The target is a bacterial TIGR02391 family protein.

Target sequence: MSAHLDQLAFKFFKLFAQYESTLKENGFFKSDKSGNVFVDWDRFANEIVGKNFKTELGHLAPAAAYILDQPPKKQIIDDGRVVWADVSATDKSVQILFGHICRVRNNLFHGAKFNGTWFDPERSEELLNYSLVVLECFRTKAGVDGY

Starting binder sequence: DLPGIDDRDKDDTLRYMKGFSKRDKDLFIEMHKVLDKGLSLIDNPKATRKEIEDFKAEMADYLRRAPNARFMGGYRWLFRLILEDLNEKLQ

Predicted starting complex, target first:
């Protein structure tokens, strides 16, 4: 039973939702060709967090390094089946860091846990913990101050 | 609309749904909206009892309509946790 991991993932979902709501309210949004509205995570990452994000993390910088060096897998369809594919770890920019955190969130919707079972619970716990460290560190800069 | 889905992963999400029936695709899109509304209510200190109770009825209705949707094995636990937090908020 992964009650701890369930609660960790839920904590992540809640904080991520606060970021999305706040960033949209503060003007960090874009639309696609179909008119769907998305948070502009790249612009937030580049303009608000900045390329000195490791210095700002300080002793917590290993959290970002883990995510950048071992990014979450990408779920793809291969011959009608859902499979997990590796993602390149060559781009270490701040916008890619937050893109990986967005993928952690999306993977939870695409079968990271299914029918009561986590696909890779140890890996999921590491990604969730390190993503939370990064998100908590930049909460004030994002304007995510309260619950 | 695919709320909560990052633009750079949009094609993979659409690819994930490719084997779904039209009904399951519609239910999957609706699920994301229901989850986002639940999370928003948890975060809102001004959410009223009526708003929370109305949402709980909406969530129950959704779950009654989607019990055998192929994706639901990945999401029932989230609905349970949302419900628990909302019930605690009503205290």
């Amino acid at each position: 039973m992964s009650a701890h991991l369930d609660q960790l993932a839920f904590k992540f979902f809640k904080l991520f939702a606060q970021y999305e709501s706040t960033l949209k309210e503060n003007g960090f949004f874009k639309s696609d060709k179909s008119g769907n509205v998305f948070v502009d995570w790249d612009r937030f990452a580049n303009e608000i967090v900045g390329k000195n994000f490791k210095t700002e993390l300080g002793h917590l910088a290993p959290a970002a390094a883990y995510i950048l060096d071992q990014p979450p897998k990408k779920q793809i369809i291969d011959d009608g089946r859902v499979v997990w594919a590796d993602v390149s770890a060559t781009d270490k920019s701040v916008q890619i860091l937050f893109g990986h955190i967005c993928r952690v969130r999306n993977n939870l919707f695409h079968g990271a846990k299914f029918n009561g079972t986590w696909f890779d619970p140890e890996r999921s716990e590491e990604l969730l913990n390190y993503s939370l460290v990064v998100l908590e560190c930049f909460r004030t800069k994002a304007g995510v101050d309260g619950y | 609309d695919l709320p909560g889905i990052d633009d750079r992963d949009k094609d993979d999400t659409l690819r994930y749904m490719k084997g779904f029936s039209k009904r399951d695709k519609d239910l999957f899109i609706e699920m994301h909206k229901v989850l986002d509304k639940g999370l928003s209510l948890i975060d809102n200190p001004k959410a009223t009892r009526k708003e929370i109770e109305d949402f709980k009825a909406e969530m129950a209705d959704y779950l009654r309509r989607a019990p055998n949707a192929r994706f639901m094995g990945g999401y029932r636990w989230l609905f349970r946790l949302i419900l628990e937090d909302l019930n605690e908020k009503l205290q």

All structures and effects described here are a model's predictions, plausible but unverified by experiment.

The first round makes D9F, in a binder loop where the aspartate forms a salt bridge with target R103. There is reason to expect that D9F makes binding much stronger, and the variant becomes the incumbent. The ring lies against target C102, R103 and N106, while binder D12 takes up the salt bridge. The likely benefit is that more surface is covered without leaving the arginine unpaired.

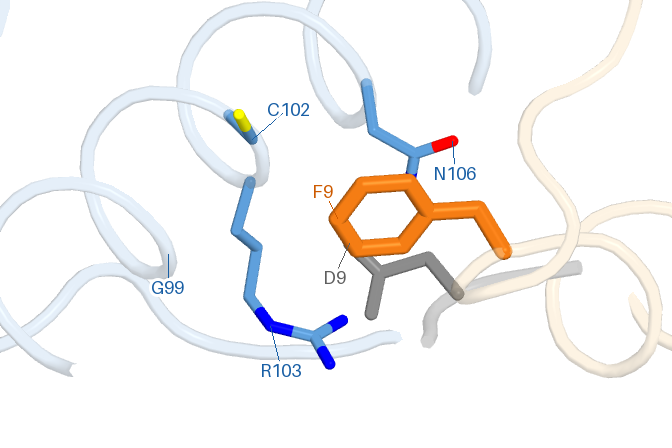
D9F beside target G99, C102, R103 and N106, with the old side chain gray, the new one orange and target residues blue. Each close-up shows one of several predicted models, with close polar atoms joined by dashes; the discussion ignores those that don't recur across predictions.

Round two makes R15A in binder helix 1, where the arginine touches target I77 and hydrogen-bonds to the backbone of Q75. Looking at R15A, the predicted binding verdict is neutral, and the incumbent stays. Alanine loses the hydrogen bond but still reaches I77, suggesting that the long side chain is dispensable.

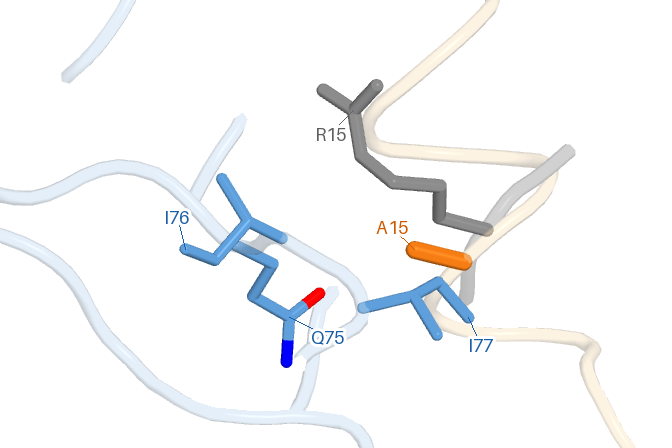
R15A beside target Q75, I76 and I77.

Round three makes D7P+R15A. Besides the same arginine, it replaces a loop aspartate that rests on target F38, close to the like charge of target D32. Against the incumbent, the predicted binding advantage goes to the variant, and both substitutions are carried forward. Proline keeps the F38 contact, and alanine fits against the target strand at Q75, I76 and I77. Since R15A alone is neutral, D7P probably makes the difference, perhaps by removing repulsion or stiffening the loop.

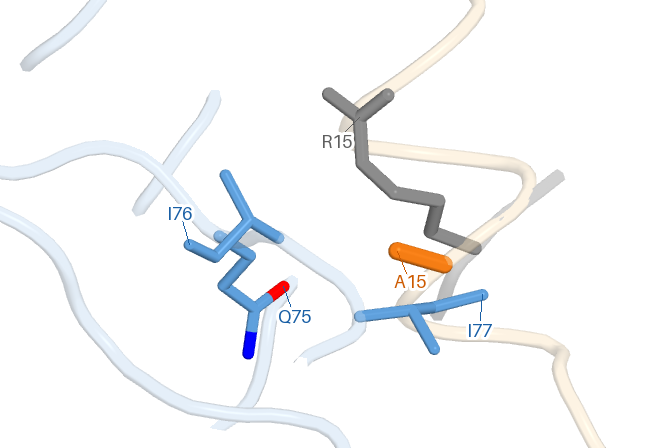
R15A with the target's Q75, I76 and I77.

Round four makes L35V, shortening a helix 2 side chain that contacts target F109. There is reason to expect that binding is neither stronger nor weaker, so leucine stays. Valine still meets F109, and binder F28 joins it there, so either aliphatic residue appears adequate.

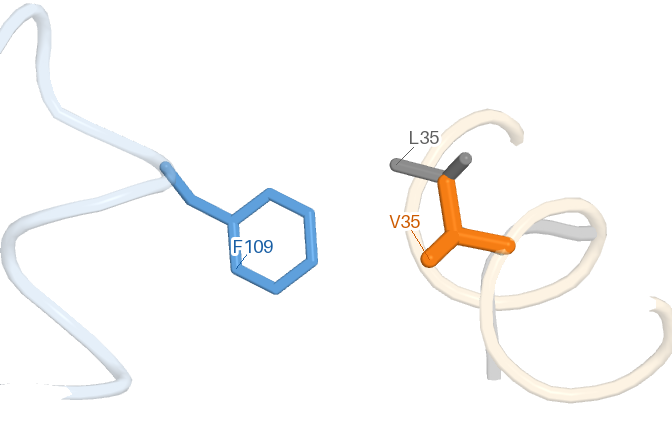
L35V beside target F109.

Round five makes A15L+D85W. The alanine lies along target Q75 to I77, while the aspartate, in helix 4, touches target F10 and pairs with K14. The predicted binding verdict is strongly unfavorable, and neither is kept. Leucine extends to target V82, but tryptophan only grazes K14, and binder D12 loses its hydrogen bond to the target backbone. The missing salt bridge or crowding at the strand could be responsible; the pair does not separate them.

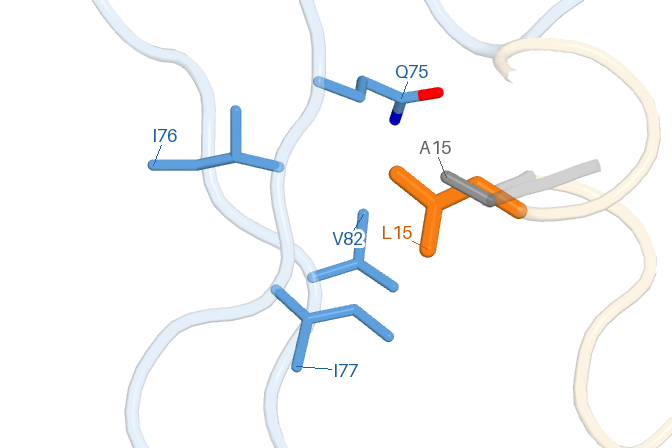
A15L beside target Q75, I76, I77 and V82.

Round six makes T13I in helix 1, where threonine hydrogen-bonds to target H110. In predicted binding, the advantage goes to the incumbent. Isoleucine touches the histidine but has no hydroxyl to offer it, which suggests that nonpolar contact is a poor replacement for this bond.

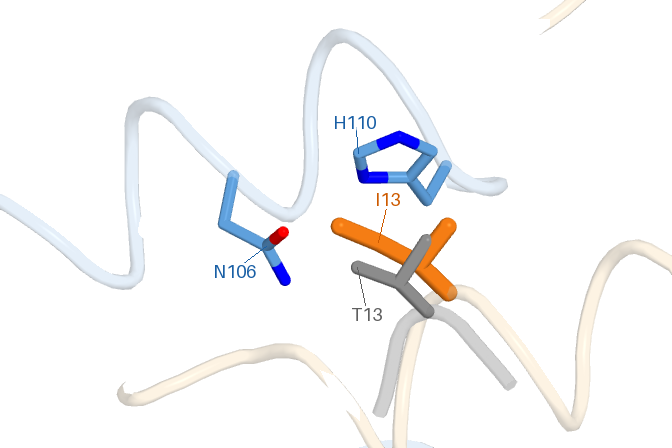
T13I beside target N106 and H110.

Round seven makes D12E+D43N. Binder D12, in helix 1, pairs with target R103 and bonds to the backbone of Q75; binder D43, in a loop, hydrogen-bonds to target Q18. There is reason to expect little change in binding, and the incumbent stays. Glutamate keeps the salt bridge and trades the backbone bond for contact with target K74. Asparagine keeps the Q18 bond and also reaches target Y147 and the backbone of K14. Each seems to preserve the main role of its predecessor.

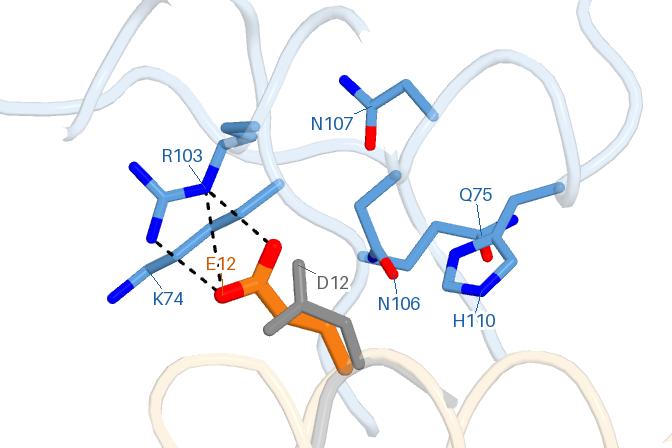
D12E among target K74, Q75, R103, N106, N107 and H110.

Round eight makes G4L+G74F. The first glycine, in a loop, brushes target F38; the second, in helix 4, sits at the edge of target K113, F114 and N115. Looking at this pair, the computed binding verdict is strongly unfavorable, and both glycines stay. Leucine finds no lasting partner, whereas phenylalanine meets target F13, L108 and K113. Added contact need not mean better fit: either glycine may provide clearance or a backbone shape that a large residue cannot.

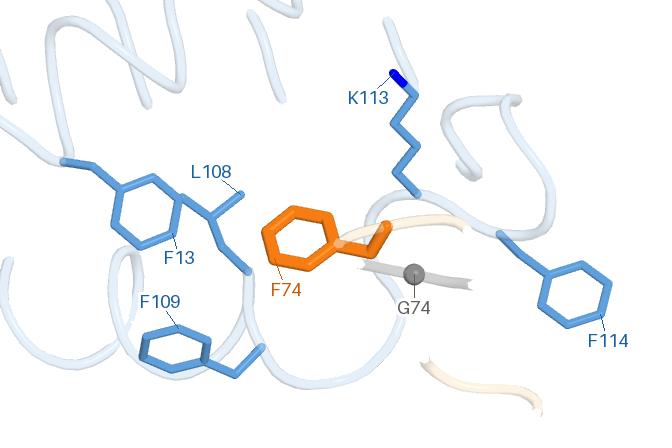
G74F among target F13, L108, F109, K113 and F114.

Round nine makes D12E+H32Y, changing the partner of target R103 along with a helix 2 histidine that leans on target F109. Against the incumbent, predicted binding is a tie, and neither is adopted. The salt bridge and the F109 contact persist, and tyrosine adds hydrogen bonds to target N106 and H110. These may only repay the cost of displacing water from the polar groups.

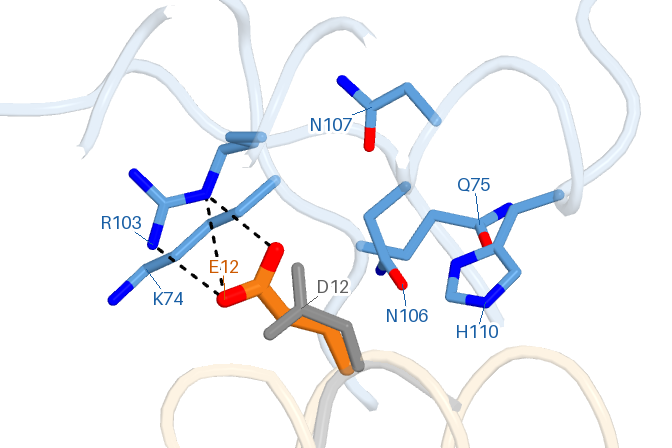
D12E with target K74, Q75, R103, N106, N107 and H110.

Round ten makes P3Q+D6F in the binder's N-terminal loop, where the old residues lightly touch target N36 and F38, respectively. There is reason to expect weaker binding, so the pair is dropped. Glutamine settles on F38, and phenylalanine on target N106 and F109. The loop gains backbone hydrogen bonds to target R105 and N106, but binder D1 loses its bonds to target S34. The loop seems to rearrange, perhaps at a cost that exceeds the gains.

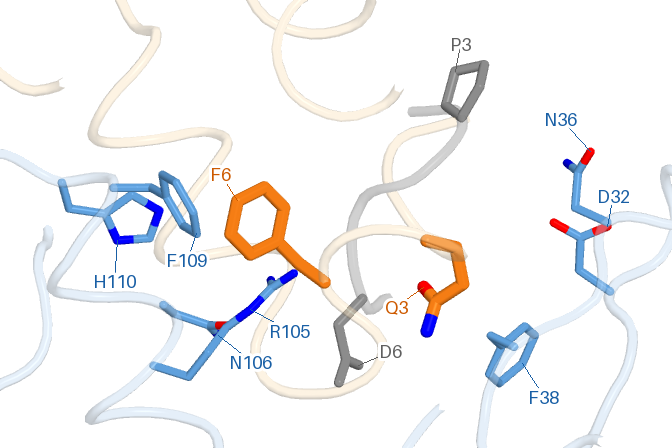
P3Q+D6F among target D32, N36, F38, R105, N106, F109 and H110.

Round eleven makes D12E+D43L, again replacing the aspartates that engage target R103 and Q18. The modelled binding verdict is neutral, and the incumbent stays. Glutamate again holds the salt bridge, while leucine gives up the hydrogen bond and lies against target K14, A17 and Q18. Here, nonpolar contact apparently can stand in for a polar bond.

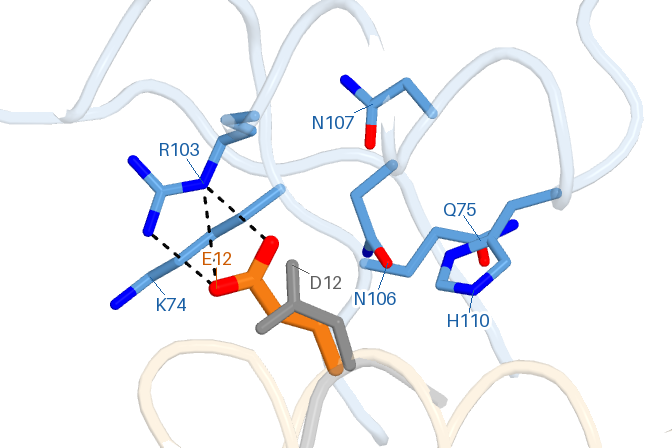
D12E near target K74, Q75, R103, N106, N107 and H110.

Round twelve makes G73K in helix 4, where the glycine backbone hydrogen-bonds to that of target N115. Set against the incumbent, G73K ties in predicted binding and is not kept. The bond disappears, but lysine rests against N115, which may compensate.

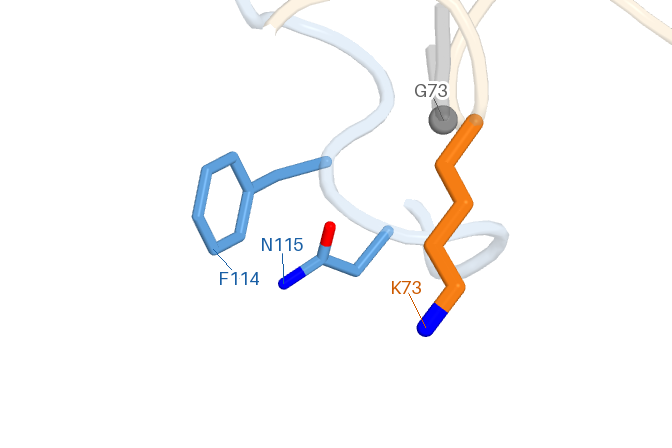
G73K beside target F114 and N115.

Round thirteen makes D6G, at a binder loop position that only skims target F38. There is reason to expect that D6G makes binding much weaker, and aspartate stays. Glycine skims F38 too, so the local contacts do not explain the result. Binder D1 does let go of target S34, hinting that a more flexible loop holds its position less well.

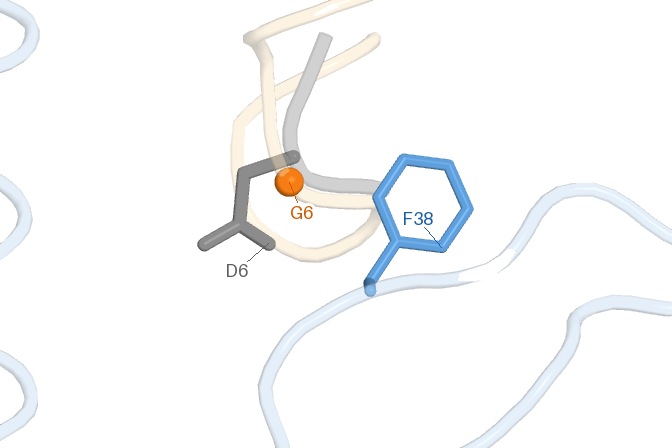
D6G beside target F38.

Round fourteen makes D12H+W77Y. The aspartate links target R103 and Q75, and the tryptophan, in helix 4, nestles among target D6, A9, K113 and W118. Looking at D12H+W77Y, the predicted binding verdict is strongly unfavorable, and the incumbent stays. Histidine hydrogen-bonds to target Q75 and N106 but forms no salt bridge, while tyrosine meets the same neighbors as tryptophan with a smaller ring. Lost charge pairing, poorer filling of the site or both may account for the drop.

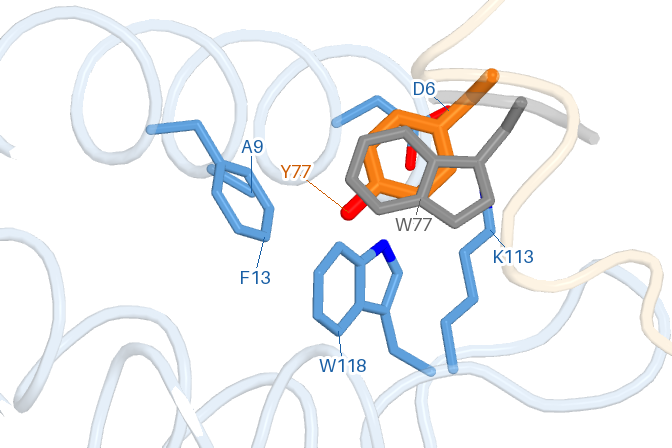
W77Y among target D6, A9, F13, K113 and W118.

Round fifteen makes G4W, at the loop glycine that brushes target F38. The expected binding advantage lies with the incumbent. Despite its size, tryptophan makes only glancing contact with F38, and binder D1 parts from target S34. Bulk here may disturb the loop for no return, a reading consistent with round eight.

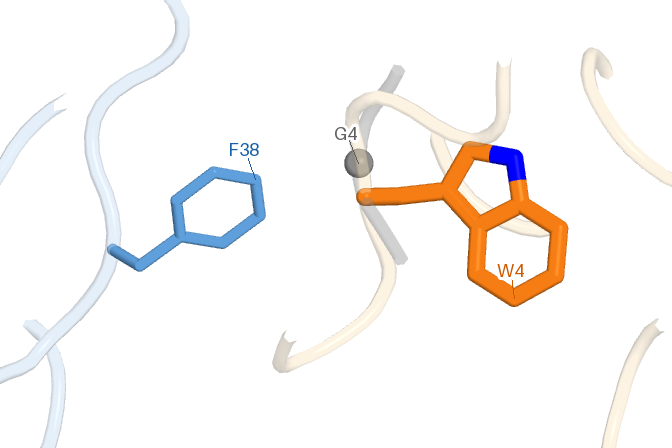
G4W beside target F38.

Round sixteen makes F9H+A15Q, replacing the ring that covers target C102, R103 and N106 and the alanine beside target Q75 to I77. There is reason to expect weaker binding, and neither is kept. Histidine retains the same neighbors but is smaller and more polar, while glutamine touches only I77. Either could loosen the fit.

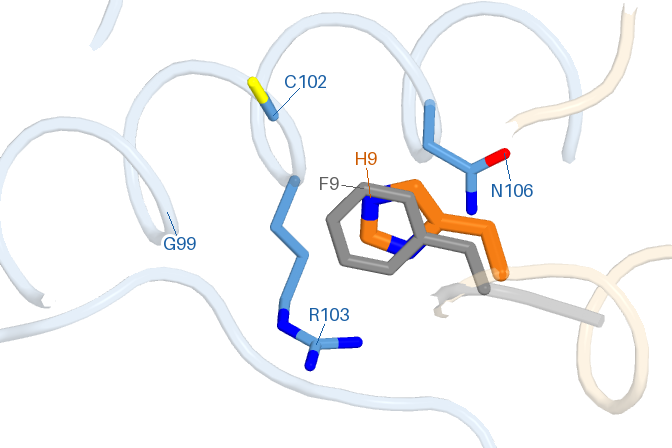
F9H beside target G99, C102, R103 and N106.

The best design overall is the variant from round three, D7P+D9F+R15A. It is predicted to bind far better than the starting binder, and its interface is modelled with confidence.

Final binder sequence: DLPGIDPRFKDDTLAYMKGFSKRDKDLFIEMHKVLDKGLSLIDNPKATRKEIEDFKAEMADYLRRAPNARFMGGYRWLFRLILEDLNEKLQ

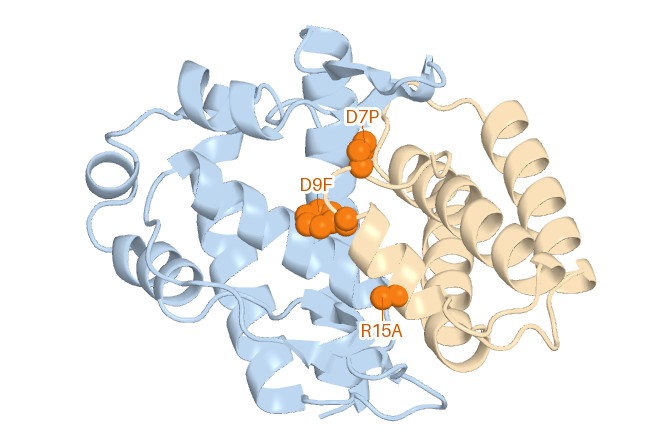
The final complex, with the target pale blue, the binder pale orange and the side chains that differ from the start as orange spheres.

The predictions favor a binder that covers target C102, R103 and N106 with a hydrophobic ring at position 9, while an acid at position 12, either aspartate or glutamate, pairs with R103. They also favor proline over aspartate at position 7, near target F38 and D32, and a hydrogen-bonding threonine at position 13 for target H110. Alanine suffices at position 15.

The rest of the modelled interface is largely nonpolar. Binder H32, L35 and Y75 surround target F109; binder L39, I42, L78, L81 and I82 cover the patch formed by target F10 and F13; and binder W77 lies against target K113 and W118. Binder R8, D36 and D85 add salt bridges to target D42, R105 and K14, respectively. Many of these positions are never varied, so their importance is inferred from structure alone. Binder positions 32, 35, 43 and 73 accept the alternatives tried without predicted gain.

The predictions argue against bulk at binder position 4, glycine at 6 and isoleucine at 13. They also suggest caution in replacing binder P3, G74, W77 or D85, or in enlarging positions 6 and 15, although that evidence comes only from paired substitutions.